Interviewer: A phenylalanine on one of the target's helices sits in the middle of this site. The target is the plant protein ROOT INITIATION DEFECTIVE 3, or possibly one domain of it: MEVVIASSPIDAGISCWDLHSGAEQLRYRSCASTPHGLTCVGQRFLASSQLRDSSSSSGSVLYWSWNKPQVEIKSFPAEPIKPLASNREGTYIIGGGLSGYIYFWEVASGMLLKKWHGHYRAVTCLVLSDDESLLISGAEDGSVRVWSLFMIFDDIRREEAKHLFEHSFNEHSLCVTNIVGGYGGCNAIIVSASEDRTCKVWSLSKGKLLRNIIFPSIIDAIALDPGEHVFYAGSRDGKIYIAALSAESYI

The starting binder is a nanobody, numbered sequentially along its chain: QVQLQESGGGLVQPGGSLRLSCAASGSDFSNAIAGWYRQTPGNQRELVATIFVSGPQIYADSLKGRFTISRENAENTVYLQMNSLKPEDTAIYYCKYQLPGRFGELKHYWGQGTQVTVSS

Predicted complex (target, then binder):
């Protein structure tokens, strides 16, 4: 069964719909996901970050088992968390904080395994590469950074390197609203969207901007076509734009 | 107070195997992240593999499939099984334990190192 999971400020809560029938299967009440703060954790949990929680001034991360509407686990991070990302197996979850720090938790033990300074401003987006070797993060200041998870766990590099990131893309002038990545791990492209009304296409292998696409309004959502010929951009003006990656973007 | 003792290094022919061990004492390491680093001549130590508290593992890409990290918490011991060894794997191998600290900072403990030499 394929499902769509979404949070709405109108209805308060997180709903799960069957993709083919459109029928609501389940609703997780008394919560709302922050932007990009909703992720599956393997096959077992749905996780959502809460910037505010009655039990903690630093918000929470809530976990639900599938098919159960009650919160199964509530965790209380050191600061409010905005975006969340998890690997396909669901063994870890990564969160971006309002301070610009990035947090790496092991799911089974509940332990915080790593914490590092990702950005000067709040982290707004987190996405893993398709091979899960890289983390791509975006922030309120428009910065987009690429991290090797292996290098994050290399403590010699953490203490001695000028910087921990593989790339820092600093071309967006306002908050990064969304990031999506293609296939190919370190050879993938990524597409970032920003309040600066652009989407930018980056080469991870070359570490450089491939395309800059200007839109009439702010883009909040991106979907990359599986064939990677086009991407879809959801705009605050209520339109969906289709932009080609073109033959110039081929590997 | 904390002591880490590596063992299992030595001379081996290309294609051979070794199993490194790192026994920890002086603290409870059941909540520790453990890992192996190596230092080739003229270079800094680099991460080989890390094992998480509950068992998930991370490896250097070039070593994936050849090296396996594992742990036995009852013995406070972490292992590195090294198969299909190549001359380029010649290095001093160091074990490392990290205990949890506040705000994600970890206390770091290093072993003395054990030499692995892959040569015909």
């Amino acid at each position: 069964m394929e499902v769509v999971i979404a949070s709405s400020p109108i209805d308060a809560g997180i709903s799960c719909w069957d993709l083919h029938s459109g029928a609501e299967q389940l609703r997780y009440r008394s919560c709302a996901s922050t932007p990009h703060g909703l992720t599956c954790v393997g096959q077992r949990f749905l996780a959502s970050s809460q910037l505010r929680d009655s039990s903690s001034s630093s918000g929470s991360v809530l976990y639900w088992s599938w098919n159960k509407p009650q919160v199964e686990i509530k965790s209380f991070p050191a600061e409010p968390i905005k975006p969340l990302a998890s690997n396909r197996e669901g063994t870890y979850i990564i969160g971006g904080g309002l301070s610009g720090y990035i947090y790496f938790w092991e799911v089974a033990s509940g332990m915080l395994l790593k914490k590092w300074h990702g950005h000067y401003r709040a982290v707004t987006c987190l996405v893993l590469s398709d091979d899960e070797s890289l983390l791509i993060s975006g922030a309120e200041d428009g910065s987009v950074r690429v991290w090797s998870l292996f290098m994050i766990f290399d403590d010699i590099r953490r203490e001695e390197a000028k910087h921990l990131f593989e790339h820092s893309f600093n071309e967006h002038s306002l908050c990064v609203t969304n990031i999506v990545g293609g296939y190919g791990g370190c050879n993938a492209i990524i597409v970032s969207a920003s309040e600066d009304r652009t989407c930018k296409v980056w080469s991870l292998s070359k570490g450089k901007l491939l395309r800059n696409i200007i839109f009439p309004s702010i883009i909040d959502a991106i979907a990359l076509d599986p064939g990677e010929h086009v991407f879809y951009a959801g705009s605050r003006d209520g339109k969906i734009y289709i932009a080609a990656l073109s033959a110039e973007s081929y590997i | 107070q904390v002591q880490l003792q590596e063992s299992g290094g030595g001379l081996v022919q290309p294609g051979g195997s070794l199993r490194l061990s790192c026994a920890a004492s002086g603290s409870d390491f059941s909540n520790a992240i453990a890992g192996w680093y190596r230092q080739t001549p003229g270079n800094q130590r680099e991460l080989v593999a890390t094992i998480f508290v509950s068992g998930p593992q991370i490896y250097a890409d070039s070593l994936k499939g050849r090296f396996t990290i594992s742990r036995e918490n009852a013995e406070n011991t972490v292992y590195l099984q090294m198969n299909s060894l190549k001359p380029e794997d010649t290095a001093i191998y160091y074990c490392k334990y990290q205990l949890p600290g506040r705000f994600g900072e970890l206390k770091h403990y290093w072993g003395q190192g054990t030499q692995v030499t892959v040569s015909s």

What surrounds that phenylalanine?

Designer: It is F153, with F150, D155 and I156 in the same helical region and F104, E106, L113 and K114 on nearby strands. Every structure and outcome here is a model's prediction, with no assay behind it. Each mutant is compared with the parent, the best design so far, and all swaps are in the binder.

Interviewer: S54 in CDR2 hydrogen-bonds to target E106 through both backbone and side chain. Which way, if any, does S54A move binding?

Designer: Sharply upward, by prediction, so this becomes the parent. Alanine keeps the backbone bond and rests against E106. The hydroxyl seems dispensable, perhaps because its bond barely repays the cost of shedding water.

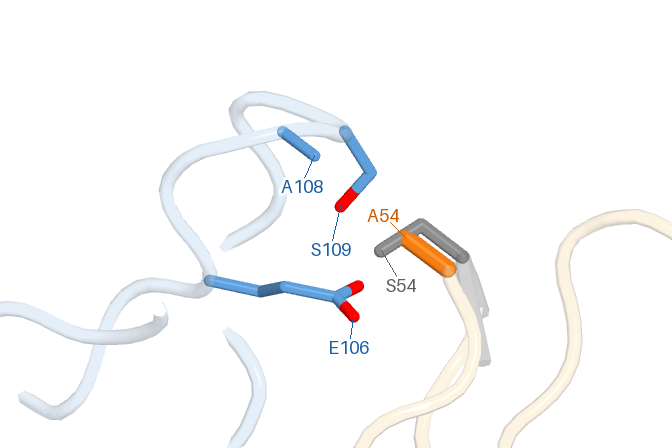
S54A beside target E106, A108 and S109, with the old side chain gray, the new one orange and the target's residues blue. The close-ups each come from a single predicted structure, whose polar contacts are dashed; the text follows the consensus of the predictions, so the two can differ.

Interviewer: G104 in CDR3 grazes target L112. Suppose the parent acquires G104A: where does binding go?

Designer: Far downward in the prediction, with no reliable pose. Glycine may allow a loop shape that alanine resists in this parent, though its faint contact explains little.

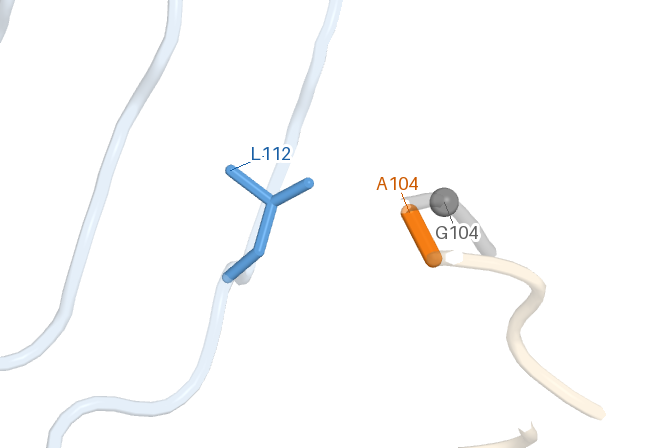
G104A with target L112.

Interviewer: F52L+L99K+G104A: beneficial, detrimental or neutral? In CDR2, F52 lies against target F104, L113 and F153. In CDR3, L99 has no lasting contact and G104 skims L112.

Designer: Strongly detrimental, as modelled. Leucine keeps those partners, while K99 and A104 hold nothing. G104A is already costly alone, but the blame can't be divided.

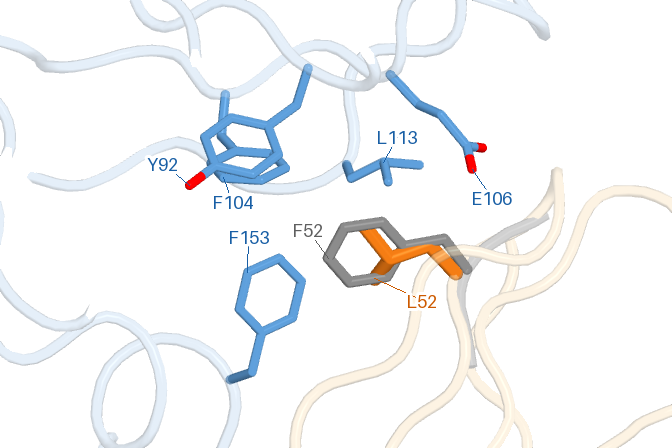
F52L among target Y92, F104, E106, L113 and F153.

Interviewer: I58 in CDR2 sits against target F150 and F153. Is I58F likely to hurt?

Designer: Yes, it is predicted to hurt badly, and no convincing pose emerges. A rigid ring may be too bulky for the space isoleucine fills.

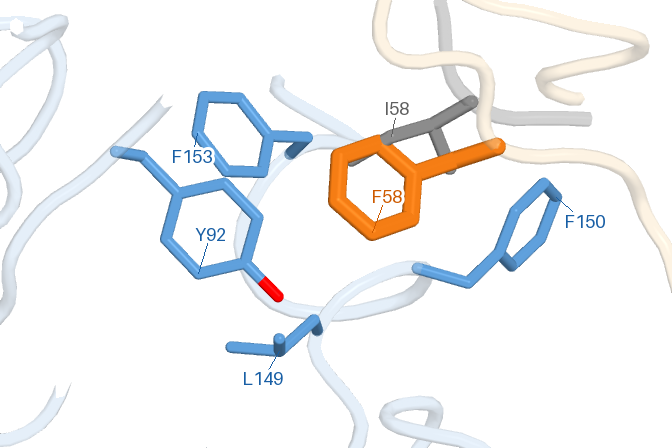
I58F near target L149, F150 and F153.

Interviewer: F52 has its hydrophobic partners, CDR3's R102 brushes target L112, and its E105 forms salt bridges with target K114 and R158 while lying near the like-charged D155. Which way does F52R+R102V+E105Q move binding?

Designer: Steeply downward in the model, which cannot place it confidently. Burying arginine among hydrophobic residues could be costly, as could losing the salt bridges.

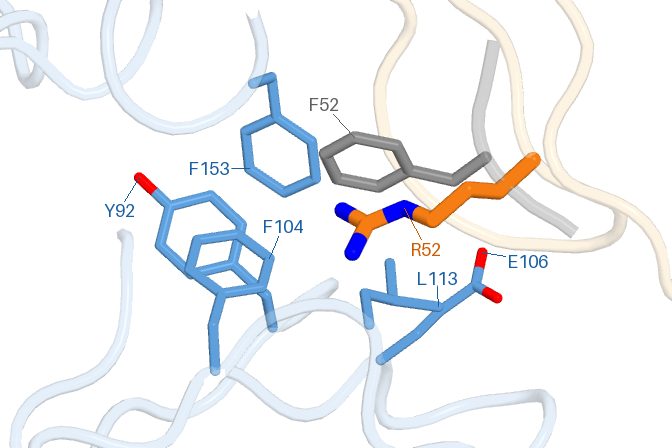
F52R, laid onto the earlier design's pose, with target F104, L113 and F153.

Interviewer: P56 in CDR2 rests on target T91. If the parent acquires P56V, what happens?

Designer: Predicted binding falls a long way. Valine keeps T91 and adds packing and a backbone bond to E106, but binder I33 loses target L113, F52 loses F104, and K96 loses its packing on D155. Proline's rigidity may keep the loop well seated.

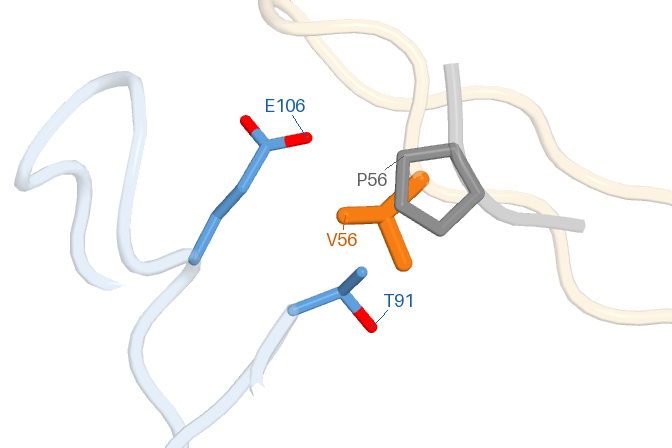
P56V with target T91 and E106.

Interviewer: What label fits F52L+P56V+G101L? F52 and P56 have the contacts described, and G101 in CDR3 just reaches target L112.

Designer: Detrimental, by prediction. L52 keeps its partners, V56 adds target E106, and L101 finds no stable contact. Binder Q98 loses its bond to target K114, and K96 its packing on D155, so gains around CDR2 may come at CDR3's expense.

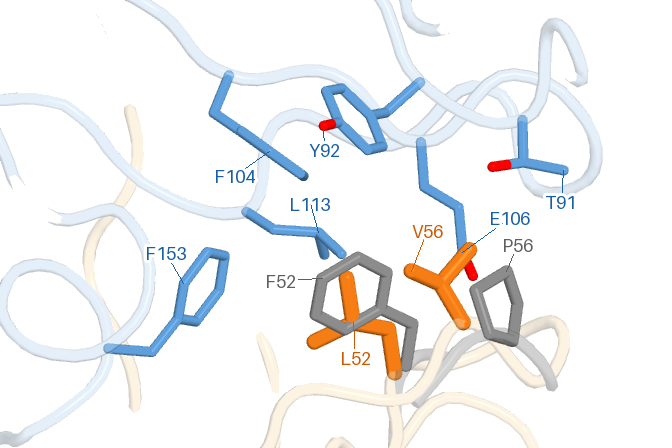
F52L and P56V with target T91, F104, E106, L113 and F153.

Interviewer: R102 only brushes target L112. Is R102S likely to hurt?

Designer: Yes, the model expects weaker binding. Serine makes no lasting contact, and binder P100 comes off target M111, suggesting an indirect effect on the loop.

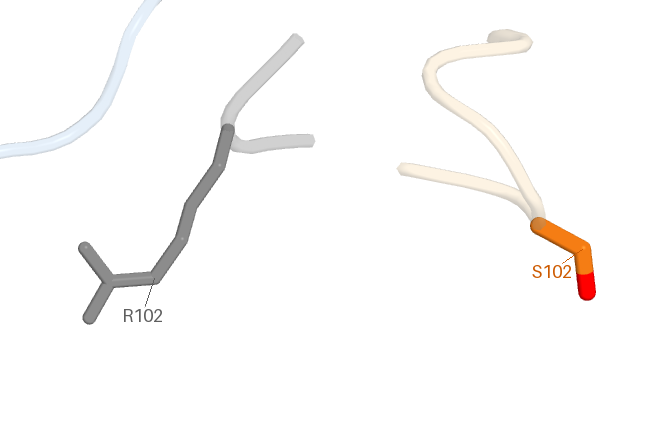
R102S, with the old binder laid onto the new pose and no target residue close enough to draw.

Interviewer: I33 in CDR1 touches target L113. V53 in CDR2 touches S109 and bonds to E106 through its backbone, and F103 in CDR3 touches A78. Which direction for I33N+V53I+F103Y?

Designer: Far downward, as computed, with no trustworthy pose. A polar asparagine against L113 is a plausible cause, but no swap is isolated.

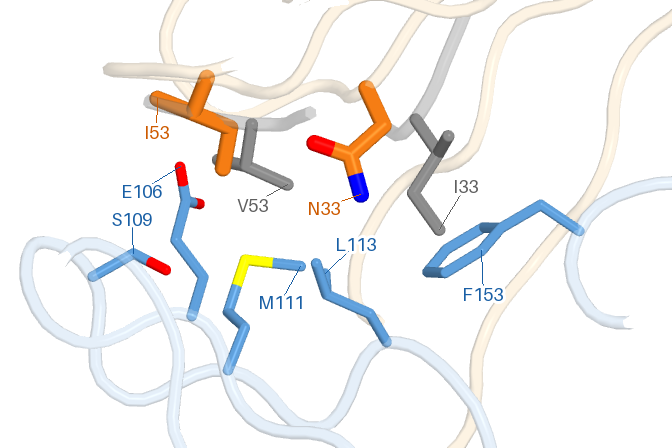
V53I and I33N with target E106, S109, M111, L113 and F153.

Interviewer: Suppose the parent acquires I58F+Q98S+F103D. I58 meets target F150 and F153, CDR3's Q98 bonds to K114, and F103 meets A78.

Designer: Binding most likely drops a great deal in the model. F58 trades target F153 for L149, S98 only grazes D155, and D103 skims L112 and K115. Binder framework residue L47 also loses target F153 and its backbone bond to D154, possibly displaced by the ring.

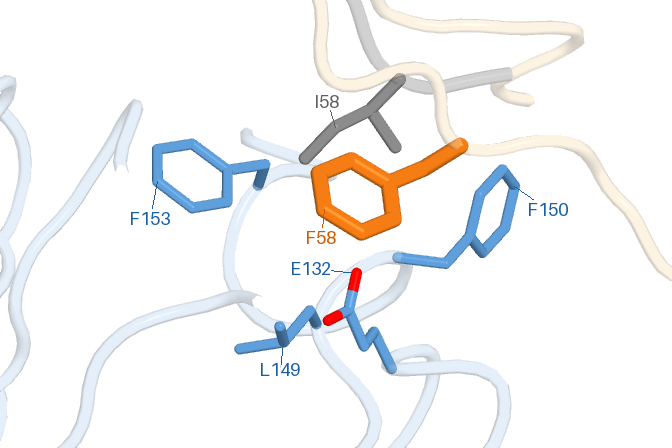
I58F with target L149, F150 and F153.

Interviewer: H108 in CDR3 lies at the edge of contact with target D155. How would you label H108D?

Designer: Strongly detrimental, by prediction. It puts a negative charge beside D155, and repulsion probably outweighs the new bond from binder Q98 to that residue.

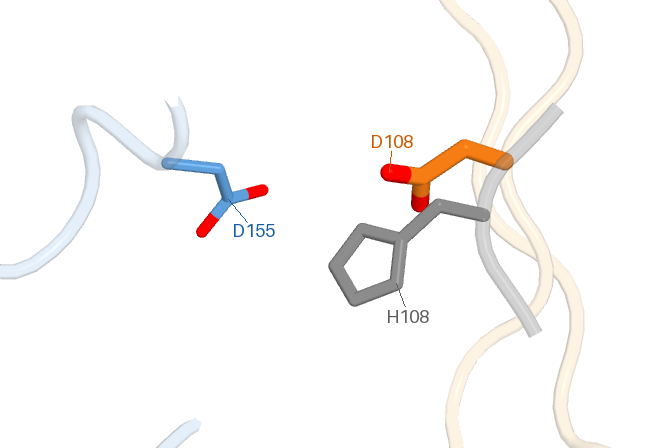
H108D beside target D155.

Interviewer: I33 touches target L113, A54 rests on E106 and bonds to it through the backbone, and F103 touches A78. Does I33W+A54T+F103Y hurt?

Designer: Yes, predicted binding weakens. W33 keeps L113, T54 adds a side-chain bond to E106 and packing on A108 and S109, and Y103 holds nothing. Binder Q98 loses target K114 and K96 its packing on D155, so the added bulk may shift the fit.

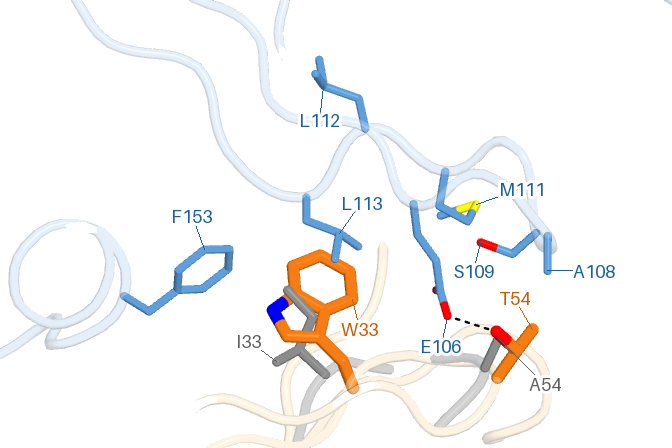
A54T and I33W with target E106, A108, S109 and L113.

Interviewer: V53 contacts target E106 and S109, G104 grazes L112, and L106 in CDR3 has no lasting partner. Which way does V53I+G104A+L106F move binding?

Designer: Upward, by prediction, making this the new parent. I53 extends to target M111 and L113, A104 skims L112 and K115, and F106 lies across L112, L113 and K114. Binder Q98 gains a bond to the L113 backbone, though K96 now sits near the like-charged K114. Fuller hydrophobic coverage probably helps, but no single swap can claim it. G104A, harmful alone, is either offset or tolerated in this company.

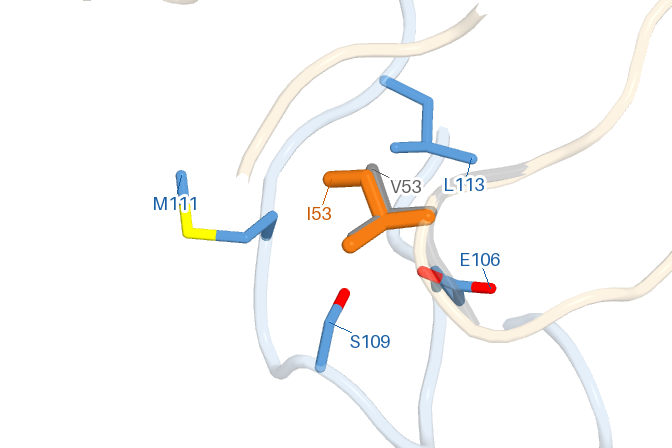
V53I with target E106, S109, M111 and L113.

Interviewer: In this parent, F52 touches target F104, E106, L113 and F153, I58 touches F150 and F153, and L99 is unengaged. What if it acquires F52L+I58F+L99K?

Designer: Computed binding goes down. L52 loses E106 and L113, F58 adds L149, and K99 stays unengaged. Binder L47 again loses target F153 and D154, and I53 its backbone bond to E106, which suggests a poorer seating.

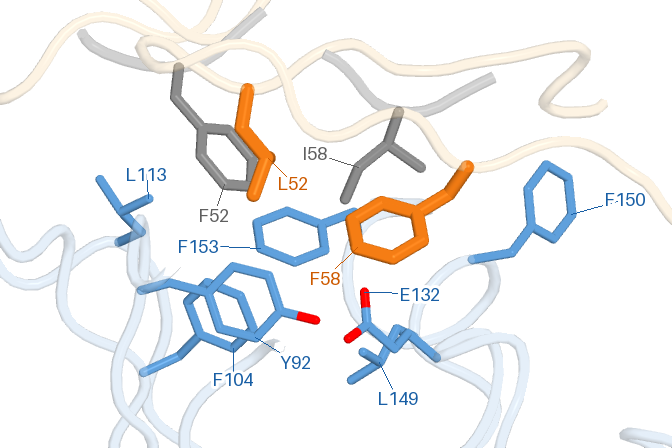
F52L and I58F with target F104, L113, L149, F150 and F153.

Interviewer: With F52 spanning those same target residues, which label suits F52V?

Designer: Strongly detrimental, as modelled. Valine keeps target L113 and F153 but loses F104 and E106, and binder I53 lets go of E106 and S109. It seems too short to bridge strands and helix fully.

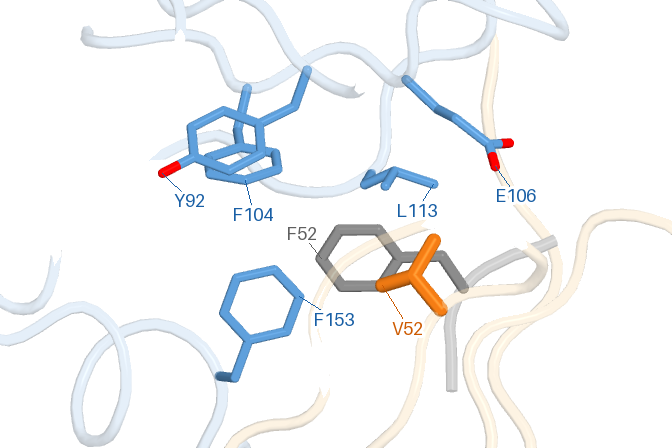
F52V among target F104, E106, L113 and F153.

Interviewer: Is F52L by itself, starting from those same contacts, likely to hurt?

Designer: Yes, severely, in the prediction. Leucine keeps target F104, L113 and F153 but loses E106. Binder N31 leaves target M111, and Q98 loses the L113 backbone. A broad aromatic face probably fills this spot better than an aliphatic chain.

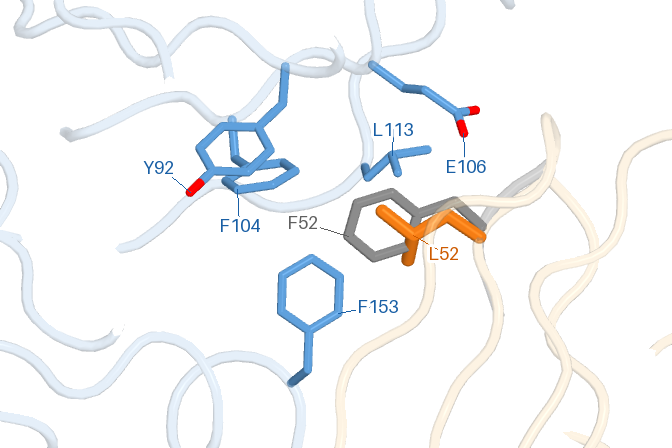
F52L with target F104, E106, L113 and F153.

Interviewer: Which direction for F52L+I58F+F103D? F52 and I58 sit as before, and F103 has no stable contact in this parent.

Designer: Downward, by prediction. L52 loses target E106, F58 adds L149, and D103 brushes L112. Binder L47 loses target F153, and I53 loses L113. The contacts don't explain why the drop is smaller than for F52L alone.

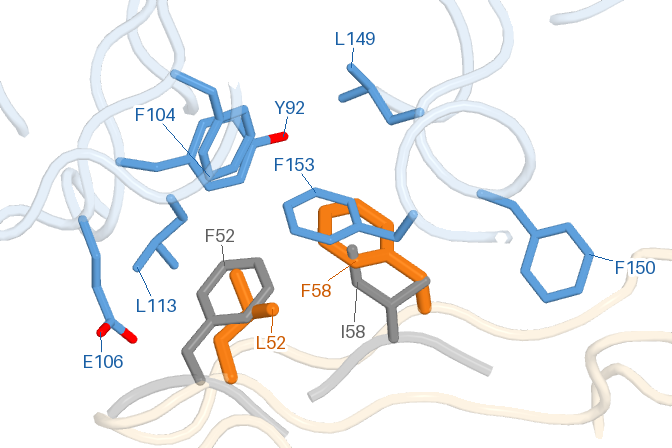
F52L and I58F with target F104, L113, L149, F150 and F153.

Interviewer: Which design is best overall?

Designer: The one carrying V53I+S54A+G104A+L106F, which is predicted to bind far better than the start, with a confidently modelled interface: QVQLQESGGGLVQPGGSLRLSCAASGSDFSNAIAGWYRQTPGNQRELVATIFIAGPQIYADSLKGRFTISRENAENTVYLQMNSLKPEDTAIYYCKYQLPGRFAEFKHYWGQGTQVTVSS

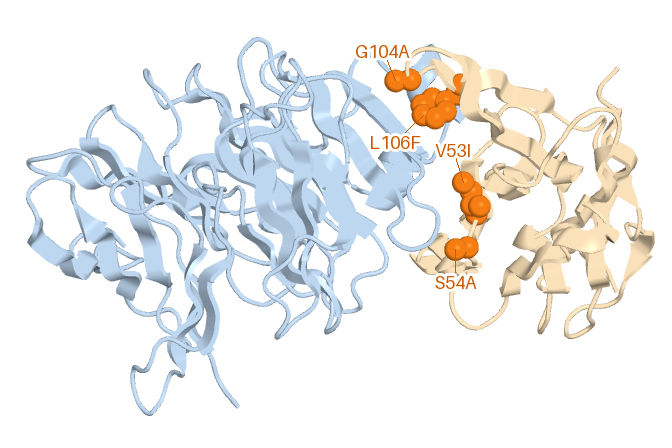
The final complex, with the target pale blue, the binder pale orange and the side chains that differ from the start as orange spheres.

Interviewer: What does this target want from a binder?

Designer: The predictions favor a close hydrophobic fit. That means phenylalanine at binder position 52, between target F104, L113 and F153, with I58 and L47 against F150 and F153. CDR2 does best with a small alanine at 54, proline at 56, and backbone bonds to target E106. Binder I33, I53 and F106 cover the strip from target M111 to K114, though the last two are supported only together with A104.

Around that core, binder Y37 bonds to the helix backbone, K96 pairs with target D155, and Q98 bonds to L113 and K114. The predictions argue against shrinking or charging position 52, a ring at 58, and an acid beside D155. They also counsel care with CDR3 residues that scarcely touch the target, since swaps there can still unsettle the whole fit.